User: What is the target, and what does the binder start from?

Expert: The target is cytochrome c oxidase assembly factor 6 homolog from Pancrustacea, possibly just one domain of it. The binder is an 86-residue miniprotein.

User: Here is the target sequence: MSSKEEFLSKSQRTQCWSSRDNFWECLRCNNDKVEKCSDLRENYEKACPIQWVKHFDRKYNYLKFKEKMEKEGYEPLNEK

And the starting binder: SEEEEREILLKMMEFEFYDFAAFVEKNKDNEKYQKILSKMERLLNKFKKSSTPRERLEYVDEMLALEEAFLDEEFFEKKKKKKKKQ

A model of the two together, with the target as the first chain:
């Protein structure tokens, strides 16, 4: 079992990333309408430093774009 | 189109690079930040030279991972550091 400091650091990071995931899932389920996810957005902003929030907001948009590219321009070979 | 996709991804890469460059400018006595910015610049150059959509997505992924490693060290693991820094 690791030291107490190590677990607290991992816990803070886990809370930030989990809050991000909860907010992202809410956006995905609600057509990206942030106003329907206000409580989750607030928790996400409280759990993550602002620079993480900025990074993850941009990453969300990138991941959506990447998924569209993979569906439209890059077809998996598992169709055979 | 593939050209439009490349342009969108390039703008994302450039935004990440210039946003971090502005942060480095405000913190120019930090050598670690300058090394990270140099890595970002190399990734941007590799992106510009890439010839396939797969390569371009890989470089964007690497850029974001580099930023995440920086954020991890800066905000969650920073104090575990050294005994020797002063």
């Amino acid at each position: 079992m690791s030291s107490k400091e190590e677990f607290l650091s991992k816990s803070q990071r886990t809370q930030c990333w989990s809050s991000r995931d909860n907010f992202w899932e809410c956006l995905r389920c609600n057509n990206d309408k942030v106003e329907k996810c206000s409580d989750l957005r607030e928790n996400y902003e409280k759990a993550c430093p602002i620079q993480w929030v900025k990074h993850f907001d941009r990453k969300y948009n990138y991941l959506k774009f990447k998924e569209k590219m993979e569906k439209e321009g890059y077809e998996p070979l598992n169709e055979k | 189109s593939e050209e439009e996709e490349r342009e969108i991804l390039l703008k994302m890469m450039e935004f990440e690079f210039y946003d971090f460059a502005a942060f480095v400018e405000k913190n120019k006595d930090n050598e670690k930040y300058q090394k990270i910015l140099s890595k970002m610049e190399r990734l941007l150059n590799k992106f510009k030279k890439s010839s396939t959509p797969r390569e371009r997505l890989e470089y964007v992924d690497e850029m974001l991972a580099l930023e995440e490693a920086f954020l991890d060290e800066e905000f969650f693991e920073k104090k575990k550091k050294k005994k020797k820094k002063q």

Where do they meet?

Expert: The target's site is mostly helical, with aromatic Trp52, His55, Tyr62 and Phe65 among basic Arg13, Arg58, Lys59 and Lys66. The binder faces it with helix 1, helix 3 and the following loop. All structures and outcomes here are computed predictions, not measurements.

User: Take the starting binder as the working design. What do the replacements Glu68Gln and Leu71Gln do?

Expert: The variant ranks far worse. In helix 3, Glu68 forms a salt bridge with target Lys59 and a hydrogen bond with His55, while Leu71 rests against target Gln51, Trp52 and His55. The glutamines remove a charge and a hydrophobic surface, but the variant's placement is too uncertain to describe new contacts.

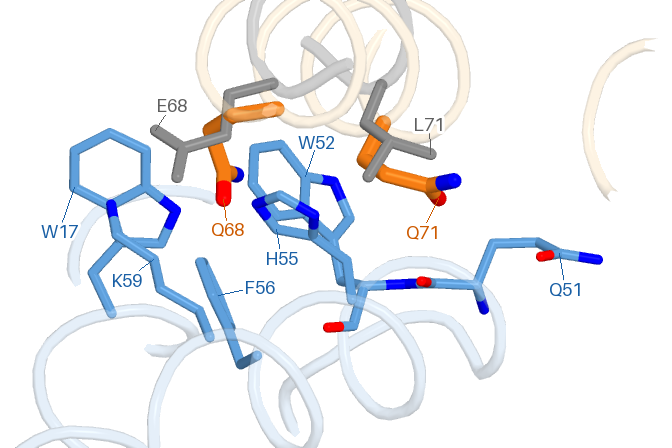
Glu68Gln and Leu71Gln overlaid on the earlier pose near target Trp52, His55 and Lys59, with old side chains gray, new ones orange and target residues blue. Only one of the repeated predictions is pictured each time, with dashes for its possible hydrogen bonds; the description keeps to bonds found in a majority of the models.

User: What about Asp61Trp with Leu71Val?

Expert: Computed binding goes down sharply. Asp61, in helix 3, hydrogen-bonds to target Tyr62 and pairs with Lys66; tryptophan trades both for packing against Lys59 and Tyr62. The shorter Val71 keeps target Trp52, adding a backbone hydrogen bond, but loses Gln51 and His55. Either loss could contribute.

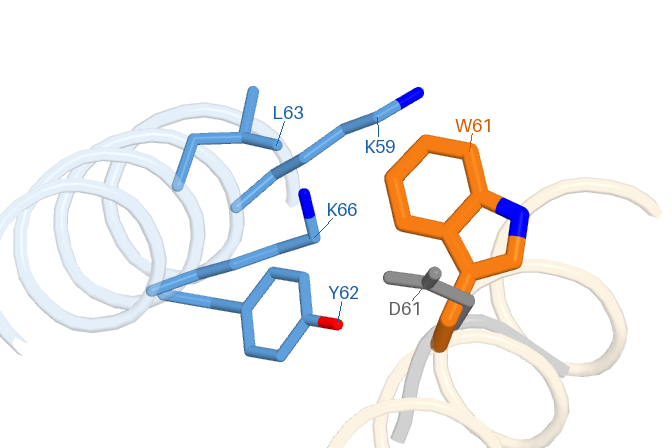
Asp61Trp beside target Lys59, Tyr62 and Lys66.

User: And Glu68Ala with Leu71Met?

Expert: The modelled interface deteriorates. Met71 keeps leucine's partners, whereas Ala68 touches only target Trp52, giving up the bonds to His55 and Lys59. That makes the missing carboxylate the likelier cause, though it isn't tested alone.

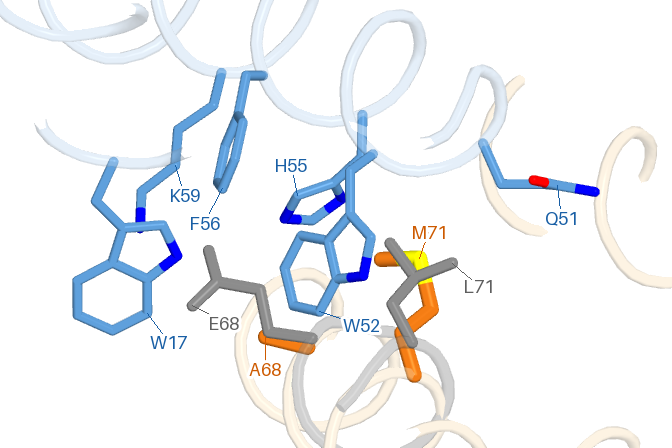
Glu68Ala and Leu71Met near target Trp52, His55 and Lys59.

User: How do Val60Leu and Glu68Pro fare?

Expert: They are predicted to be very damaging. Leu60, in helix 3, meets target Tyr62 as valine does, but Pro68 makes no lasting contact. The binder shifts, and its Asp72 loses a salt bridge to target Arg13. Proline removes the charge and probably distorts the helix too.

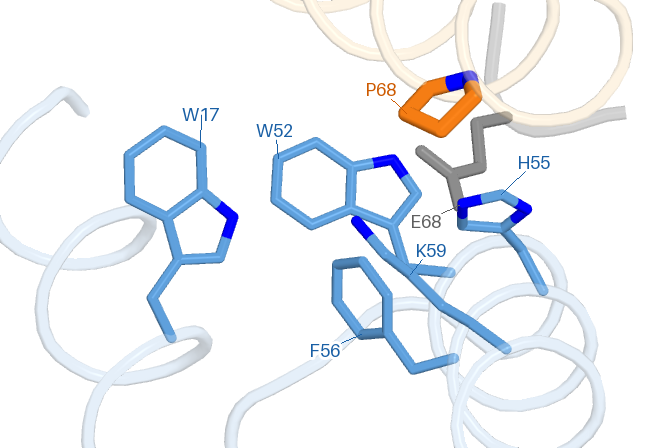
Glu68Pro near target Trp52, His55 and Lys59.

User: What happens with Arg54Gln and Glu77Ala?

Expert: The ranking is about the same. Neither residue at 54, in helix 3, engages the target steadily, and in the loop Ala77 merely grazes target Ser9. There seems to be little to lose, so the working design stays.

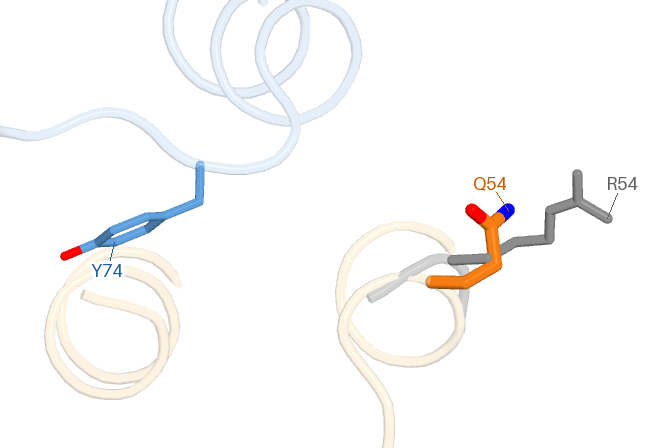
Arg54Gln near target Tyr74.

User: And Leu9Met with Asp72Glu?

Expert: These are predicted to be tolerated, without gain. In helix 1, Met9 retains target Phe65 and Met69 but loses Tyr62. In helix 3, Glu72 preserves aspartate's salt bridge to target Arg13 and its contact with Trp52. Binder Asp19 and Glu67 lose their bridges to target Arg58, with no evident net cost.

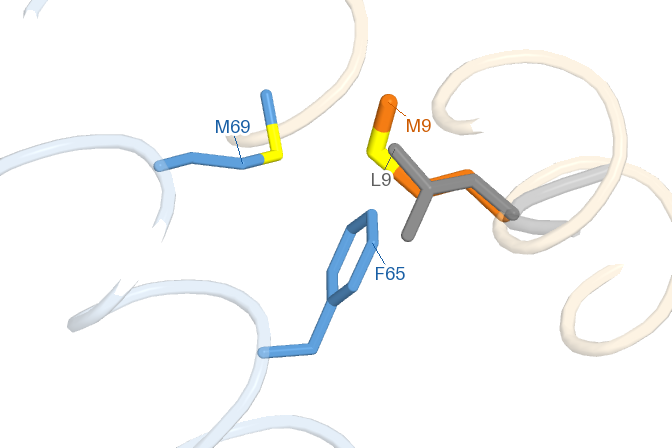
Leu9Met beside target Phe65 and Met69, with the old binder overlaid on the new pose.

User: What about Glu5Arg and Asp19Val, both in helix 1?

Expert: Computed binding barely moves. Arg5 lies against target Phe65 and Met69 as glutamate does, without putting a like charge near target Glu72. Val19 gives up the salt bridge to target Arg58. The effects may cancel, or both may be small.

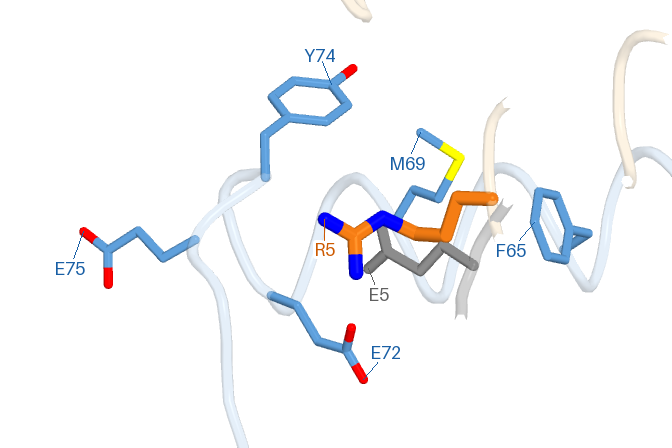
Glu5Arg near target Phe65, Met69 and Glu72.

User: How about Leu9Phe with Asp19Leu?

Expert: This variant ranks worse. Phe9 keeps target Tyr62, Phe65 and Met69, while Leu19 only brushes Arg58. Binder residues 5, 71 and 72 each lose some packing. Since valine at 19 is tolerated in another pairing, the bulky ring at 9 may be the problem.

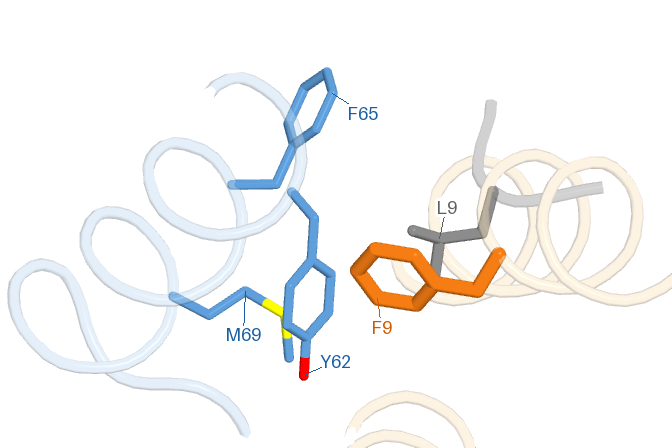
Leu9Phe against target Tyr62, Phe65 and Met69.

User: What do Glu5Asn and Asp72Glu do?

Expert: The modelled interface improves, and this becomes the working design. Asn5 keeps target Phe65 and Met69 while removing the charge near target Glu72. The binder's Glu72 still pairs with target Arg13. Binder Pro53 gains target Tyr74, while Glu67 loses Arg58. Charge relief may help, but Glu5Arg and Asp72Glu each appear in neutral variants, so neither replacement here earns sole credit.

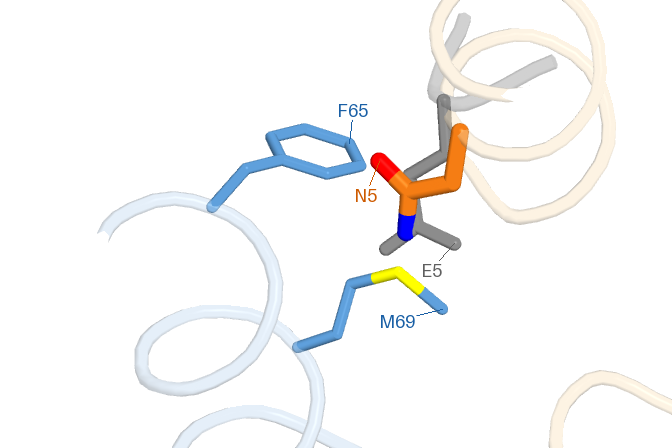
Glu5Asn beside target Phe65 and Met69.

User: From there, what about Asn5Tyr and Val60Phe?

Expert: The variant ranks level with the working design and isn't adopted. Tyr5 adds contact with target Lys68 and a hydrogen bond to target Glu72, while Phe60 meets Tyr62 as valine does. The extra contacts bring no predicted net benefit.

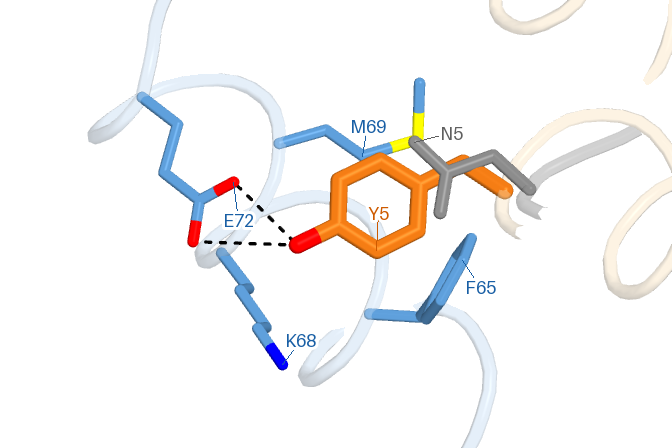
Asn5Tyr among target Phe65, Lys68, Met69 and Glu72.

User: And Pro53Arg with Leu57Pro, early in helix 3?

Expert: Computed binding goes down. Arg53 loses proline's contact with target Tyr74. Pro57 keeps a backbone hydrogen bond to target Tyr62 but no longer packs against that residue or Lys66. Its compact ring probably covers this surface less well than leucine.

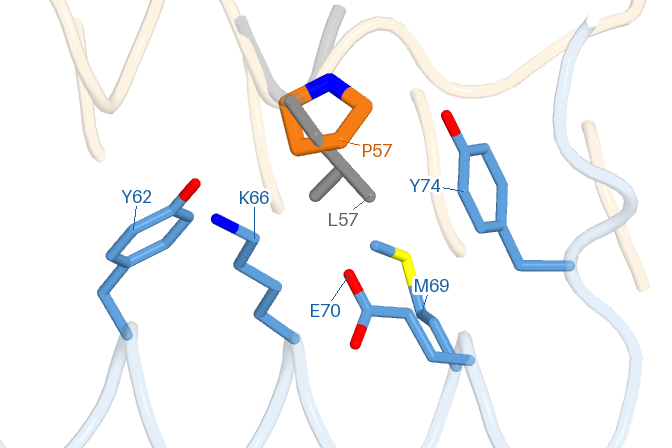
Leu57Pro near target Tyr62, Lys66, Met69 and Tyr74.

User: What comes of Glu72Pro and Glu74Val, late in that helix?

Expert: The pair is predicted to be damaging. Pro72 still touches target Trp52 but cannot pair with Arg13, and Val74 loses a faint contact with target Phe7. The binder moves, and its Phe75 and Phe76 shed some packing. Lost charge and a disturbed helix are both plausible causes.

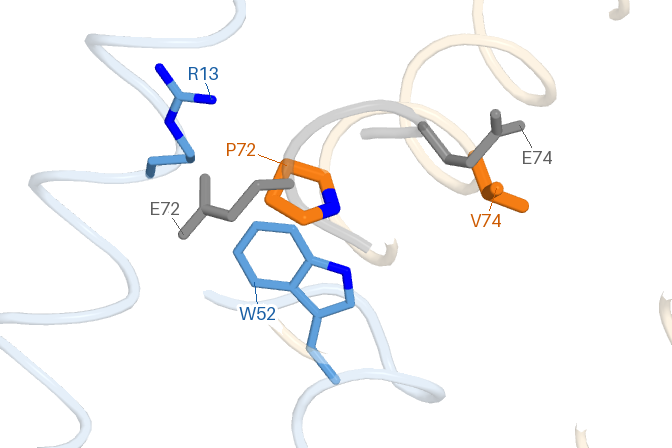
Glu72Pro near target Arg13 and Trp52, with the old binder overlaid on the new pose.

User: How do Arg54Lys and Phe76Lys fare?

Expert: They rank worse. The loop residue Phe76 nestles among target Leu8, Arg13, Trp17 and Trp52, whereas lysine finds no stable partner, and the binder shifts. At 54, contact with target Tyr74 weakens. Losing the aromatic ring probably matters more, since 54 accepts glutamine in an earlier variant.

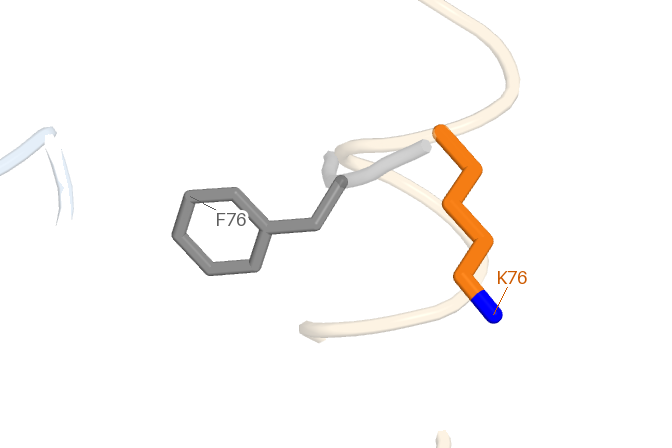
Phe76Lys, with the old binder overlaid on the new pose and no target residue near enough to draw.

User: What about Asp19Tyr with Glu67Met?

Expert: This pair is predicted to be advantageous and joins the working design. Tyr19 drops the salt bridge to target Arg58 and gains no steady contact. Met67, in helix 3, lies against target His55 as glutamate does. A nonpolar chain may suit that ring better, but the contacts don't explain the gain.

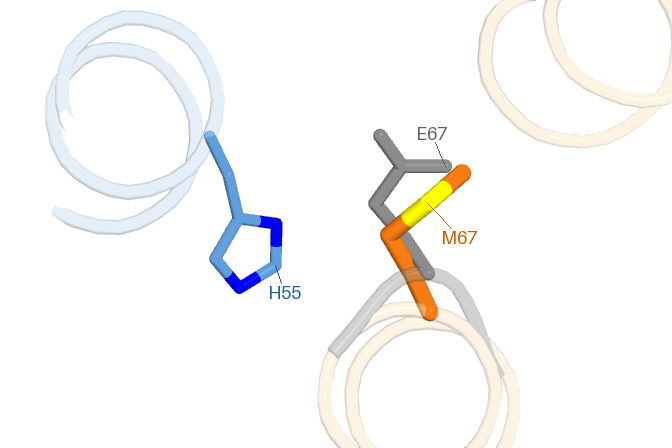
Glu67Met beside target His55.

User: And Tyr19Asp with Lys79Ala?

Expert: The modelled interface deteriorates. Asp19 restores the bridge to target Arg58, while loop position 79 has no lasting contact with either side chain. This hints that tyrosine contributes something the contacts don't show, though Lys79Ala could also be responsible.

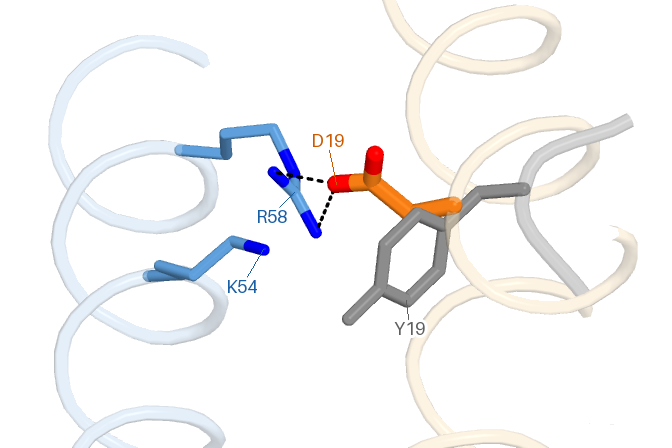
Tyr19Asp near target Lys54 and Arg58.

User: What do Glu16Asp and Leu57Met do?

Expert: Computed binding falls steeply. In helix 1, Asp16 keeps the salt bridge to target Arg58. Met57 retains its backbone hydrogen bond and target Lys66 and Met69, but loses packing against Tyr62 and Tyr74. Leucine's branched shape may matter, although the shorter acid at 16 could share the blame.

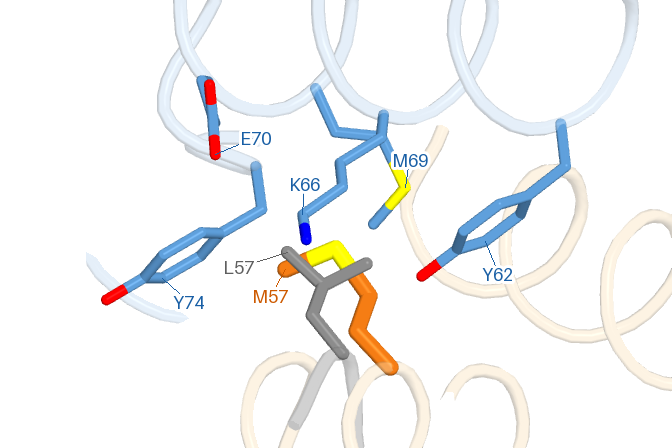
Leu57Met near target Tyr62, Lys66, Met69 and Tyr74.

User: And Phe15Gly with Asp61Glu?

Expert: The variant ranks worse. Glu61 preserves aspartate's contacts with target Tyr62 and Lys66. Gly15 removes a ring that lies against target Arg58, and glycine may also loosen helix 1, making it the likelier cause.

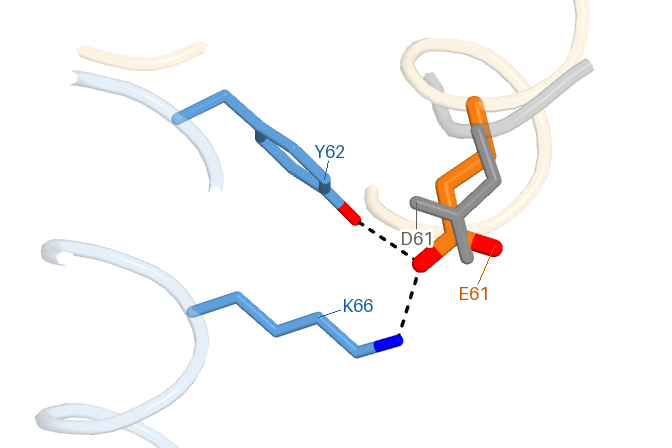
Asp61Glu beside target Tyr62 and Lys66.

User: Which design is best overall?

Expert: The one carrying Glu5Asn, Asp19Tyr, Glu67Met and Asp72Glu. It ranks better than the start, and its interface is confidently predicted.

Its sequence is: SEEENREILLKMMEFEFYYFAAFVEKNKDNEKYQKILSKMERLLNKFKKSSTPRERLEYVDEMLALMEAFLEEEFFEKKKKKKKKQ

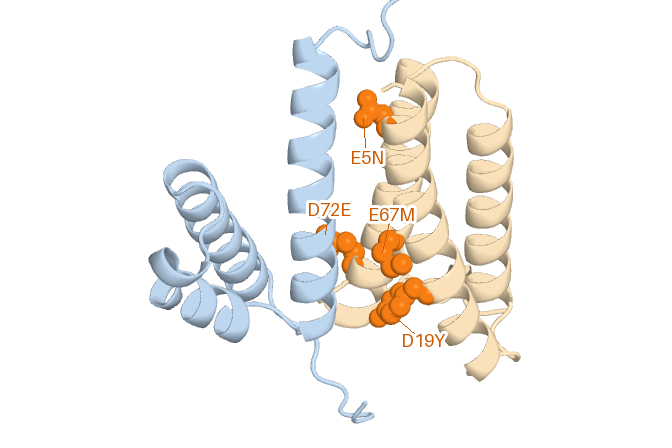
The final complex, with the target pale blue, the binder pale orange and side chains that differ from the start as orange spheres.

User: So what does this target want from a binder?

Expert: The predictions favor a helix 3 that mixes acidic and hydrophobic side chains, though paired replacements make each position's role an inference. Binder Asp61, Glu68 and Glu72 meet target Lys66, Lys59 and Arg13, respectively. Binder Leu57, Val60 and Leu64 gather around target Tyr62, while Met67 and Leu71 cover His55. Binder Phe75 and Phe76 supply aromatic packing around target Trp52.

In helix 1, the predictions favor Leu9 or a similar aliphatic residue against target Phe65 and Met69, with Phe15 and Glu16 facing Arg58. Position 5 accepts varied side chains, and 19 needs no salt bridge.

Variants fare worse when they remove the acids at 61, 68 or 72, strip the rings at 15 or 76, replace Leu57, shrink Leu71 or make it polar, or introduce proline into helix 3.